# Substitutions in an antibody Fv directed at a Bacillota nucleotidyltransferase

The target was a nucleotidyltransferase from Bacillota, possibly a single domain of it: MSEAKLRQSVASLGRALGRLDEALREPDTNPLAIDGTIQRFEFAIELLWKTLKRVLEHEGIQTRTPREALREAYQAGW

The starting Fv, with heavy (H:) and light (L:) chains numbered sequentially and prefixed to distinguish them from the target, was: VH: EVQLVQSGAEVKKPGESLKISCKGSGYSFADYGISWVRQMPGKGLEWMGFIYLVLDFTNYAPSFQGQVTISADKSISTAYLQWSSLKASDTAMYYCARDVFIGFVRALDSWGQGTLVTVSS VL: DIQMTQSPSSLSASVGDRVTITCRASQSIDNYLAWYQQKPGKAPKLLIYAASSLQSGVPSRFSGSGSGTDFTLTISSLQPEDFATYYCQQSFDESLTFGQGTKVEIK

Predicted structure:
Amino acid sequence: MSEAKLRQSVASLGRALGRLDEALREPDTNPLAIDGTIQRFEFAIELLWKTLKRVLEHEGIQTRTPREALREAYQAGW
Amino acid sequence: EVQLVQSGAEVKKPGESLKISCKGSGYSFADYGISWVRQMPGKGLEWMGFIYLVLDFTNYAPSFQGQVTISADKSISTAYLQWSSLKASDTAMYYCARDVFIGFVRALDSWGQGTLVTVSS
Amino acid sequence: DIQMTQSPSSLSASVGDRVTITCRASQSIDNYLAWYQQKPGKAPKLLIYAASSLQSGVPSRFSGSGSGTDFTLTISSLQPEDFATYYCQQSFDESLTFGQGTKVEIK
């Protein structure tokens, strides 16, 4: 809920996206590496919706699900 | 195929340090998380925290924050749980588990065999 | 912290019985729930993820249902190898939490 927590969440999201990009740039011909890239993708999505949730809570809006967080962000003009 | 092999049982005295290990194989270790779970004798499961190796990100359950350190060495596919000063109340079975996302939901899909830590004076 | 409360704490049942175990979350956790089986002296084993999805290699007599705060693990016809302790676990929050466990014993 704090501003420091919000900044940390945004920074972590940025790093997660960077790591996903690195995985997507690797030549990949084996299933284990593909599975690993999927993990990075799913983690980034989780962190995205948690970041939205924290921003909305800072604005006084509670959300409980990814769909709910996206809906509230859209309604707020983001 | 996915295997997590933990270090052997430990018998320690209060105040001693300890670092136990969890080695993963059969998957892309550095792209996943590793959780640590405590089970005190005759008790249930307690999540202690995890490390997500992609970000060097650790997160601890509140009751374990500052009590243990979770770390990893990606070059040897190994995660660690360590204490700087053991207490008798640290006597327990400690499991590592692969912390995964399956359809955007976390689960602990593969578990190590456990490391029994006994702390007694 | 999200608290997970299992019911019952223990039960006795016979081979062939239908067994139902419930898990209640202290707040809505959508479908962010997993079920684990643990036999004495063994590591836990993932049975169900995302409330209702069966993990690979788990017999179809196991099923999960529920969303929000109330969840159920069902064993349609109890087998001798199913006598174990069962745990639910939420993954909605950053801190995972387990229920206290339900011990299923032979009658």
């Amino acid at each position: 809920m704090s501003e420091a927590k919000l900044r940390q969440s945004v920074a972590s999201l940025g790093r997660a996206l960077g790591r996903l990009d690195e995985a997507l740039r690797e030549p990949d011909t084996n299933p284990l590496a593909i599975d690993g890239t999927i993990q990075r993708f799913e983690f980034a999505i989780e962190l995205l919706w948690k970041t939205l949730k924290r921003v909305l809570e800072h604005e006084g809006i509670q959300t409980r699900t990814p769909r709910e967080a996206l809906r509230e962000a859209y309604q707020a003009g983001w | 195929e996915v295997q997590l092999v933990q270090s052997g049982a430990e018998v320690k005295k209060p105040g001693e340090s300890l670092k136990i290990s969890c080695k993963g194989s059969g998957y892309s270790f550095a792209d996943y998380g590793i959780s640590w779970v405590r089970q005190m004798p005759g008790k249930g499961l307690e999540w202690m925290g995890f490390i997500y190796l992609v970000l060097d990100f650790t997160n601890y359950a509140p009751s374990f924050q500052g009590q243990v350190t979770i770390s990893a060495d990606k070059s040897i596919s190994t995660a660690y749980l360590q204490w700087s000063s053991l207490k008798a109340s640290d006597t327990a079975m400690y499991y590592c588990a692969r912390d995964v996302f399956i359809g955007f939901v976390r689960a602990l899909d593969s578990w190590g065999q456990g490391t029994l830590v006994t702390v007694s004076s | 912290d999200i608290q997970m409360t299992q019911s019952p704490s223990s039960l006795s049942a016979s081979v062939g019985d239908r067994v139902t175990i419930t898990c209640r979350a202290s707040q809505s956790i959508d479908n962010y729930l997993a079920w684990y089986q643990q036999k004495p002296g063994k590591a836990p084993k993932l049975l169900i993820y995302a409330a209702s999805s069966l993990q690979s290699g788990v017999p179809s007599r196991f099923s999960g249902s529920g969303s929000g705060t109330d969840f159920t693990l069902t064993i349609s016809s109890l087998q001798p190898e199913d006598f174990a302790t069962y745990y639910c676990q939420q993954s909605f929050d950053e801190s995972l939490t387990f229920g206290q466990g339900t011990k299923v014993e032979i009658k």

All structures and binding effects described here were predicted, not measured.

1. Changing H:tyrosine 52 to isoleucine and H:phenylalanine 104 to glutamate was predicted to diminish binding greatly relative to the starting design, which served as the reference. H:Tyr52 had rested against target Phe43, while H:Phe104 lay against Phe41, Glu42 and Ile45 and hydrogen-bonded to Glu42 through its backbone. The mutant could not be placed reliably. A carboxylate would plausibly suit neither the nonpolar residues nor Glu42, although the substitutions were not separated.

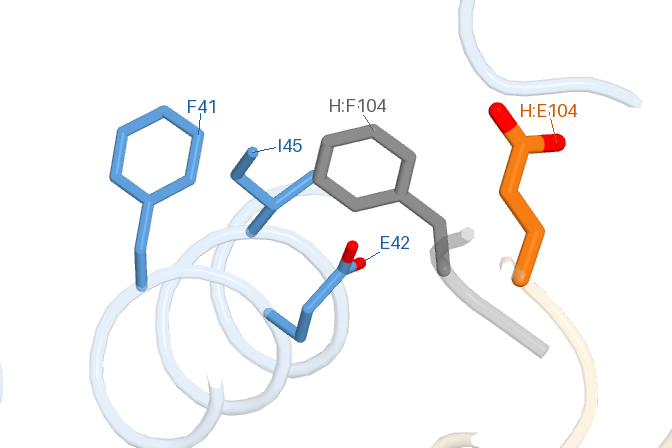
H:phenylalanine 104 to glutamate beside target Phe41, Glu42 and Ile45, with the old side chain gray, the new one orange and the target's residues blue. Only one of the repeated predictions is pictured each time, with dashes for its possible hydrogen bonds; some don't hold up in repeat predictions, and the text doesn't count them.

2. A mutant combining H:leucine 55 to glutamine, L:aspartate 30 to isoleucine, L:tyrosine 32 to leucine and L:aspartate 93 to arginine ranked far worse, with no dependable model of the complex. H:Leu55 had contacted Arg15, Ala16 and Phe43, a patch where a polar amide might fit poorly. The light-chain residues could also have mattered: L:Asp30 had leaned on Thr65, L:Tyr32 had grazed Trp49 and Pro66, and L:Asp93 had brushed Lys50.

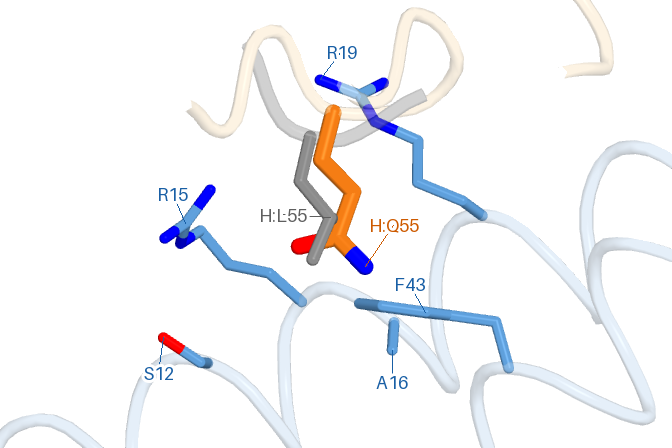
H:leucine 55 to glutamine, overlaid on the reference pose, near target Arg15, Ala16 and Phe43.

3. Predicted affinity was lower with H:valine 54 to glutamate, H:phenylalanine 101 to tryptophan, H:phenylalanine 104 to valine and L:phenylalanine 92 to tyrosine. In the reference, H:Val54 met Arg19 and Arg40, H:Phe101 covered Glu42, Phe43 and Glu46, and L:Phe92 lay against Trp49 and Arg64. Valine would offer Phe41 and Ile45 less surface than H:Phe104 had, but the mutant's pose was too uncertain to locate the cause.

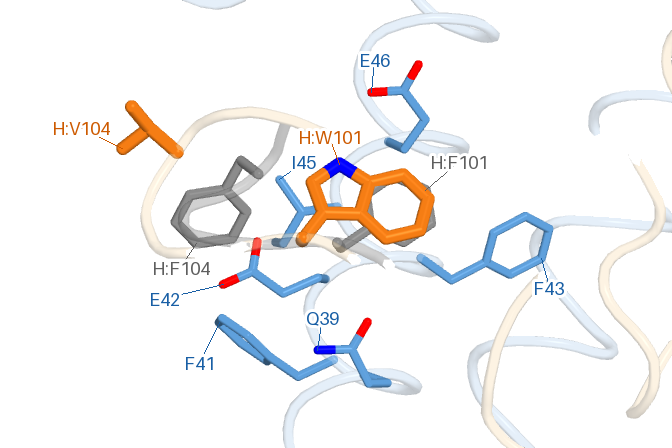
H:phenylalanine 101 to tryptophan and H:phenylalanine 104 to valine, with target Phe41, Glu42, Phe43, Ile45 and Glu46.

4. With H:tyrosine 52 to methionine and H:leucine 55 to tyrosine, the Fv was predicted to bind more weakly. Both original side chains, in the second heavy-chain binding loop (CDR-H2), had touched Phe43. No trustworthy pose emerged, so crowding by a ring at H:55 remained only one possible explanation.

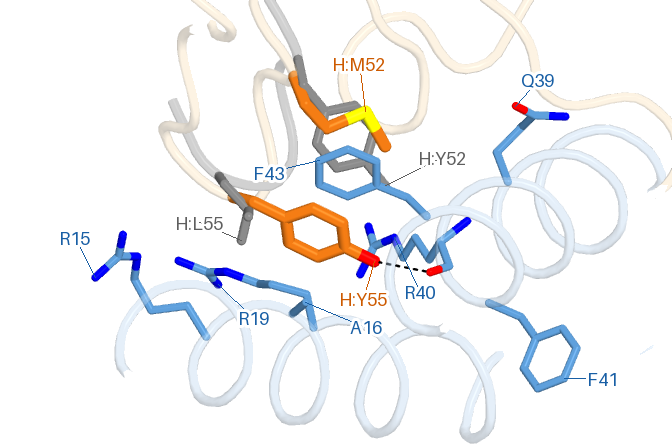
H:leucine 55 to tyrosine and H:tyrosine 52 to methionine, near target Arg15, Ala16, Arg19 and Phe43.

5. Together, H:tyrosine 32 to histidine, H:tyrosine 52 to tryptophan, H:phenylalanine 104 to arginine and L:glutamine 27 to serine were predicted to be severely damaging. H:Tyr32 had rested on Gln39, whereas L:Gln27 had made no consistent contact. As in the earlier mutants lacking H:Phe104, the complex could not be modelled with confidence. This suggested a need for its nonpolar ring, though other substitutions accompanied it each time.

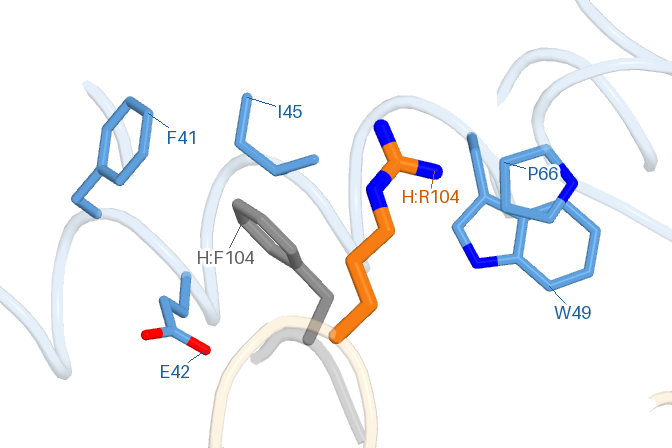
H:phenylalanine 104 to arginine, superimposed on the reference pose, with target Phe41, Glu42 and Ile45.

6. The pair H:leucine 55 to isoleucine and H:phenylalanine 57 to glutamate was predicted to boost binding, and this mutant became the reference. H:Ile55 lost the leucine's backbone hydrogen bond to Arg15 but kept its packing and extended it to Ser12. H:Phe57 had not engaged the target consistently, whereas H:Glu57 hydrogen-bonded to Ser12 and formed a salt bridge with Arg15. Either the wider packing or the paired charges could have contributed.

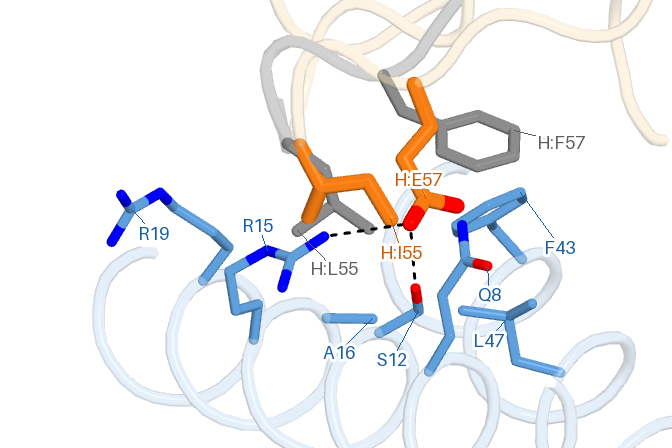
H:leucine 55 to isoleucine and H:phenylalanine 57 to glutamate, facing target Ser12, Arg15, Ala16 and Phe43.

7. Changing H:aspartate 31 to phenylalanine was predicted to weaken binding sharply. The aspartate, in CDR-H1, had sat against Gly36 and formed a salt bridge with Arg40, and the mutant had no credible pose. Because this substitution stood alone, the loss could be assigned to it. It probably reflected the missing charge, the bulk of a ring pressed against the target helix, or both.

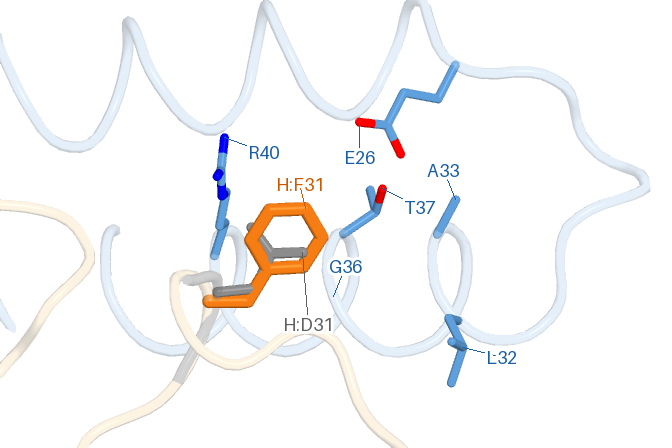
H:aspartate 31 to phenylalanine near target Gly36, Thr37 and Arg40.

8. The mutant carrying H:tyrosine 32 to tryptophan, H:tyrosine 52 to glutamine, L:tyrosine 32 to glutamate and L:glutamate 94 to aspartate ranked worse. Most contacts survived: H:Trp32 kept Gln39 and added Asp35, H:Gln52 still met Phe43, and L:Asp94 retained the salt bridge to Arg54. H:Val54 also reached Phe43. However, L:Glu32 put a negative charge near Glu46, where the tyrosine had merely skimmed Pro66. Repulsion was a likely, though not isolated, cause.

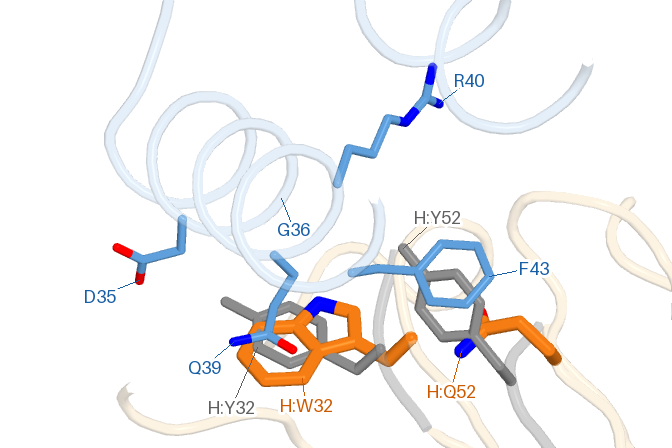
H:tyrosine 32 to tryptophan and H:tyrosine 52 to glutamine, with target Asp35, Gln39 and Phe43.

9. The substitution L:aspartate 93 to serine was predicted to be tolerated, with no clear gain, and the reference was kept. Both side chains only brushed Lys50, so the charge apparently contributed little. A new salt bridge between L:Glu94 and Lys5 brought no evident benefit.

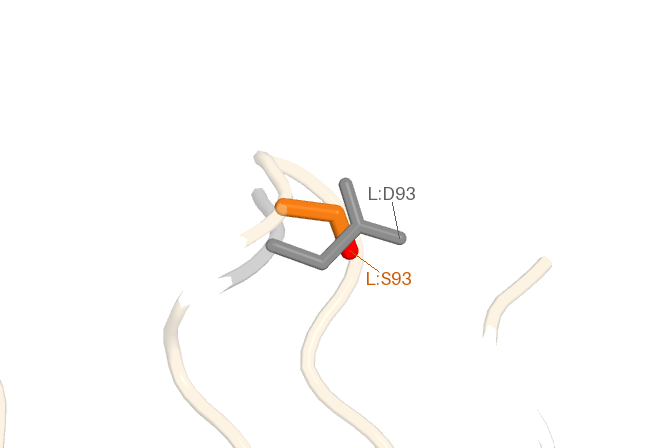
L:aspartate 93 to serine, with no target residue near enough to be drawn.

10. Predicted affinity was about the same after changing L:phenylalanine 92 to asparagine, and the substitution was not retained. The ring had lain against Arg64 in a target loop, while asparagine made no lasting contact. That packing therefore seemed dispensable in this reference.

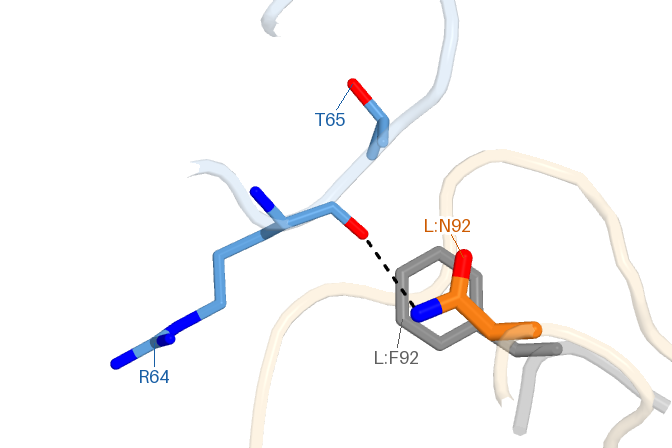
L:phenylalanine 92 to asparagine near target Arg64 and Thr65.

11. Combining H:tyrosine 32 to threonine, H:isoleucine 55 to leucine, H:phenylalanine 101 to lysine and H:glycine 103 to asparagine left predicted binding essentially unchanged, and the reference stood. H:Thr32 still touched Gln39, and H:Leu55 regained the backbone bond to Arg15 but lost Phe43. H:Lys101 preserved the ring's packing partners and the backbone bond to Gln39, adding a salt bridge with Glu46. H:Asn103 lost the glycine's backbone bond to Glu42. Elsewhere, H:Asp31, H:Val100 and H:Arg106 gained packing against Arg40, Gln39 and Phe43, respectively. Gains and losses may have cancelled.

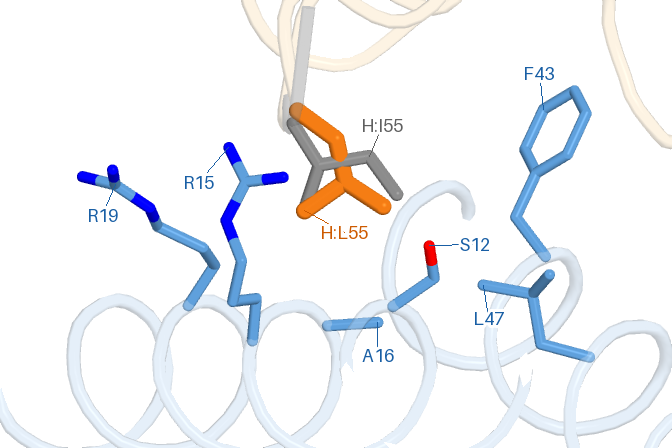
H:isoleucine 55 to leucine beside target Ser12, Arg15, Ala16 and Phe43.

12. With L:tyrosine 32 to arginine alone, the Fv was predicted to bind more tightly, making it the new reference. In place of a glancing contact with Pro66, this CDR-L1 residue formed a salt bridge with Glu46, which apparently outweighed the nearby positive charge of Lys50. That reading agreed with the poorer rank of mutant 8, which had glutamate here. L:Phe92 also gained contact with Lys53, and L:Glu94 paired with Lys5.

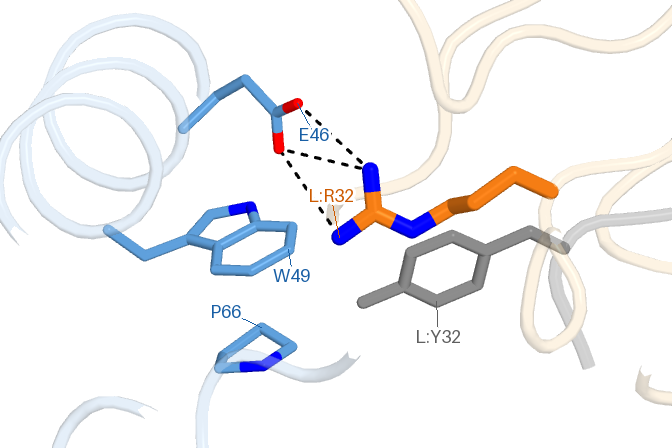
L:tyrosine 32 to arginine, with target Glu46, Trp49 and Pro66.

13. The mutant with H:glutamate 57 to threonine and H:isoleucine 102 to asparagine ranked about level with the reference and was set aside. H:Thr57 gave up the Ser12 hydrogen bond and the Arg15 salt bridge, keeping only slight contact with Arg15. H:Asn102 grazed Glu42 as isoleucine had, and the link from L:Glu94 to Lys5 disappeared. The contacts did not explain why these losses cost so little, which cautioned against crediting H:Glu57 alone for mutant 6.

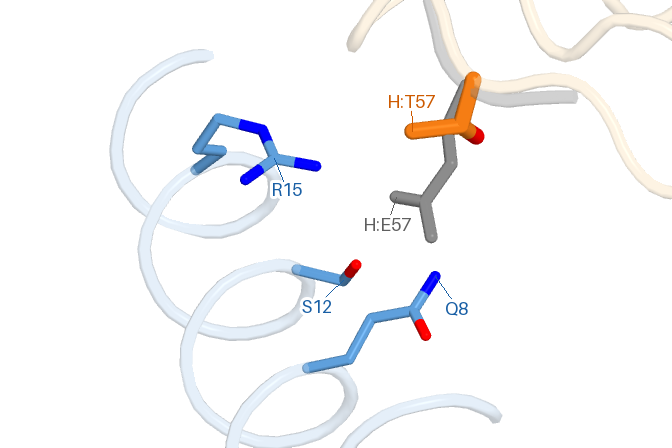
H:glutamate 57 to threonine near target Gln8, Ser12 and Arg15.

14. Changing H:isoleucine 102 to leucine was predicted to be neutral and was not carried forward. Like isoleucine and asparagine, leucine made only marginal contact with Glu42. This CDR-H3 side chain appeared to take little part in recognition.

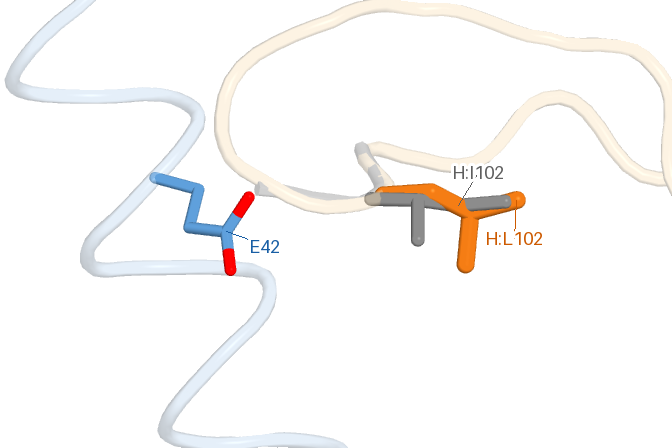
H:isoleucine 102 to leucine beside target Glu42.

15. Predicted affinity was far lower with H:valine 54 to tyrosine, H:isoleucine 55 to tryptophan, H:glutamate 57 to aspartate and L:aspartate 30 to histidine. No reliable pose was found. The original residues had together engaged Ser12, Arg15, Ala16, Arg19, Arg40, Phe43 and Thr65. Adjacent large rings may have overfilled the space occupied by H:Val54 and H:Ile55, in keeping with mutant 4, but the other substitutions could not be excluded.

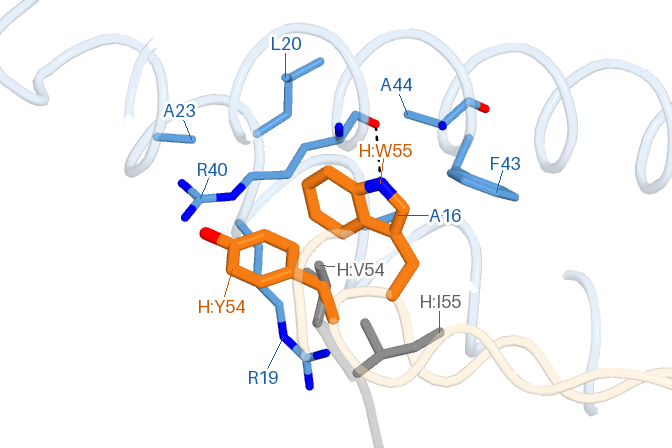
H:isoleucine 55 to tryptophan and H:valine 54 to tyrosine, with target Ala16, Arg19, Arg40 and Phe43.

16. The substitution L:glutamate 94 to tryptophan made little difference to predicted binding, and the reference remained. Salt bridges from this CDR-L3 position to Lys5 and Arg54 gave way to packing against Phe43, Glu46, Leu47 and Lys50. The indole seemed to recover in nonpolar contact roughly what was lost in charge pairing.

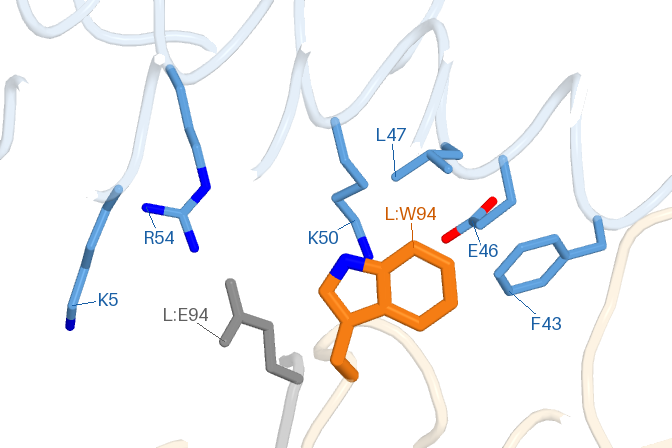
L:glutamate 94 to tryptophan among target Lys5, Phe43, Glu46, Leu47, Lys50 and Arg54.

17. Changing H:valine 54 to isoleucine was predicted to be tolerated, without displacing the reference. The slightly longer side chain kept Arg19 and Arg40 and reached Phe43, while its backbone hydrogen-bonded to Arg19. L:Glu94 lost its salt bridge with Lys5. The site evidently had room for an extra carbon but yielded no clear gain from it.

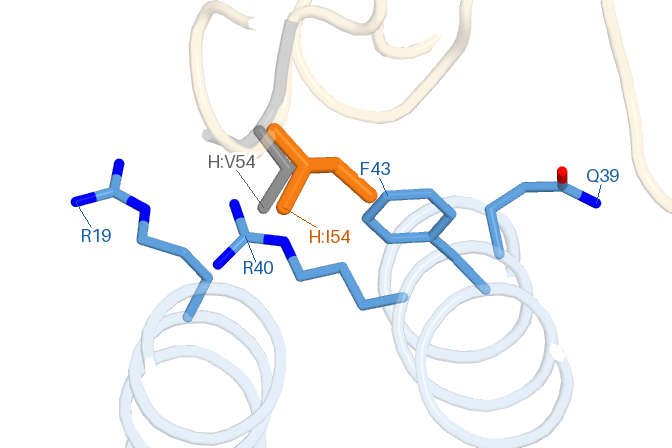
H:valine 54 to isoleucine near target Arg19, Arg40 and Phe43.

18. The combination of H:tyrosine 52 to asparagine, H:valine 54 to isoleucine, L:aspartate 93 to serine and L:glutamate 94 to tryptophan was predicted to be advantageous and became the reference. H:Asn52 maintained contact with Phe43, and L:Ser93 just reached Lys50. H:Ile54 and L:Trp94 repeated their contacts from mutants 17 and 16, so both now also met Phe43. The substitutions at H:54, L:93 and L:94 had each been neutral singly, and H:Asn52 was never tested alone. The gain could have come from asparagine or from closer combined packing around Phe43.

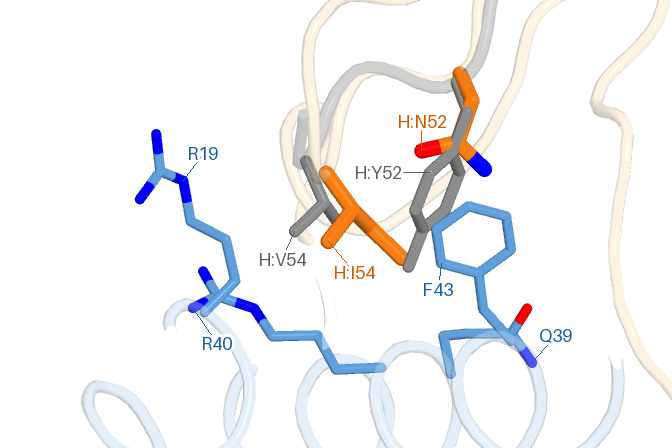
H:valine 54 to isoleucine and H:tyrosine 52 to asparagine, with target Arg19, Gln39, Arg40 and Phe43.

Mutant 18 was the best design overall and ranked far better than the start, with a moderately confident predicted interface. It carried H:Asn52, H:Ile54, H:Ile55, H:Glu57, L:Arg32, L:Ser93 and L:Trp94.

Its sequence was: VH: EVQLVQSGAEVKKPGESLKISCKGSGYSFADYGISWVRQMPGKGLEWMGFINLIIDETNYAPSFQGQVTISADKSISTAYLQWSSLKASDTAMYYCARDVFIGFVRALDSWGQGTLVTVSS VL: DIQMTQSPSSLSASVGDRVTITCRASQSIDNRLAWYQQKPGKAPKLLIYAASSLQSGVPSRFSGSGSGTDFTLTISSLQPEDFATYYCQQSFSWSLTFGQGTKVEIK

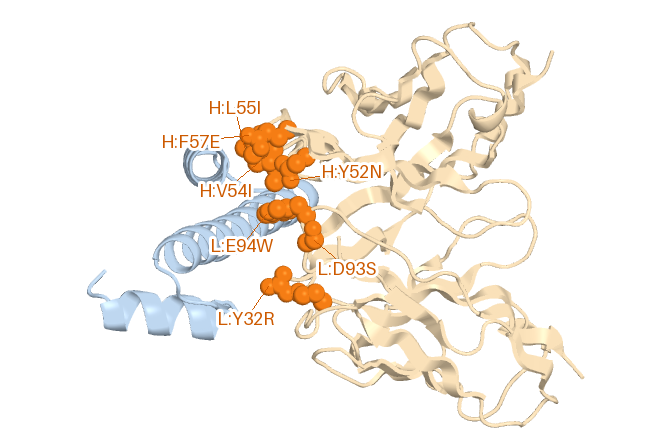
The whole final complex, with the target pale blue, the binder pale orange and side chains that differ from the start as orange spheres.

The predictions favored a binder that surrounded Phe43 with close packing and matched the charges flanking it. The clearest preferences, each supported by a single substitution, were aspartate over phenylalanine at H:31, opposite Arg40, and arginine over tyrosine at L:32, opposite Glu46. Around Phe43, the best model used medium aliphatic side chains at H:54 and H:55, the compact H:Asn52, and the rings of H:Phe101 and L:Trp94. H:Phe104 covered Phe41 and Ile45, while the CDR-H3 backbone hydrogen-bonded to Gln39 and Glu42. H:Glu57 complemented Arg15 but did not appear essential, and L:92, L:93 and H:102 allowed some variation.

The predictions argued against phenylalanine at H:31. Less firmly, because the evidence came from combined substitutions, they disfavored replacing H:Phe104, placing large rings at H:54 or H:55 or glutamine at H:55, and bringing a negative charge toward Glu46.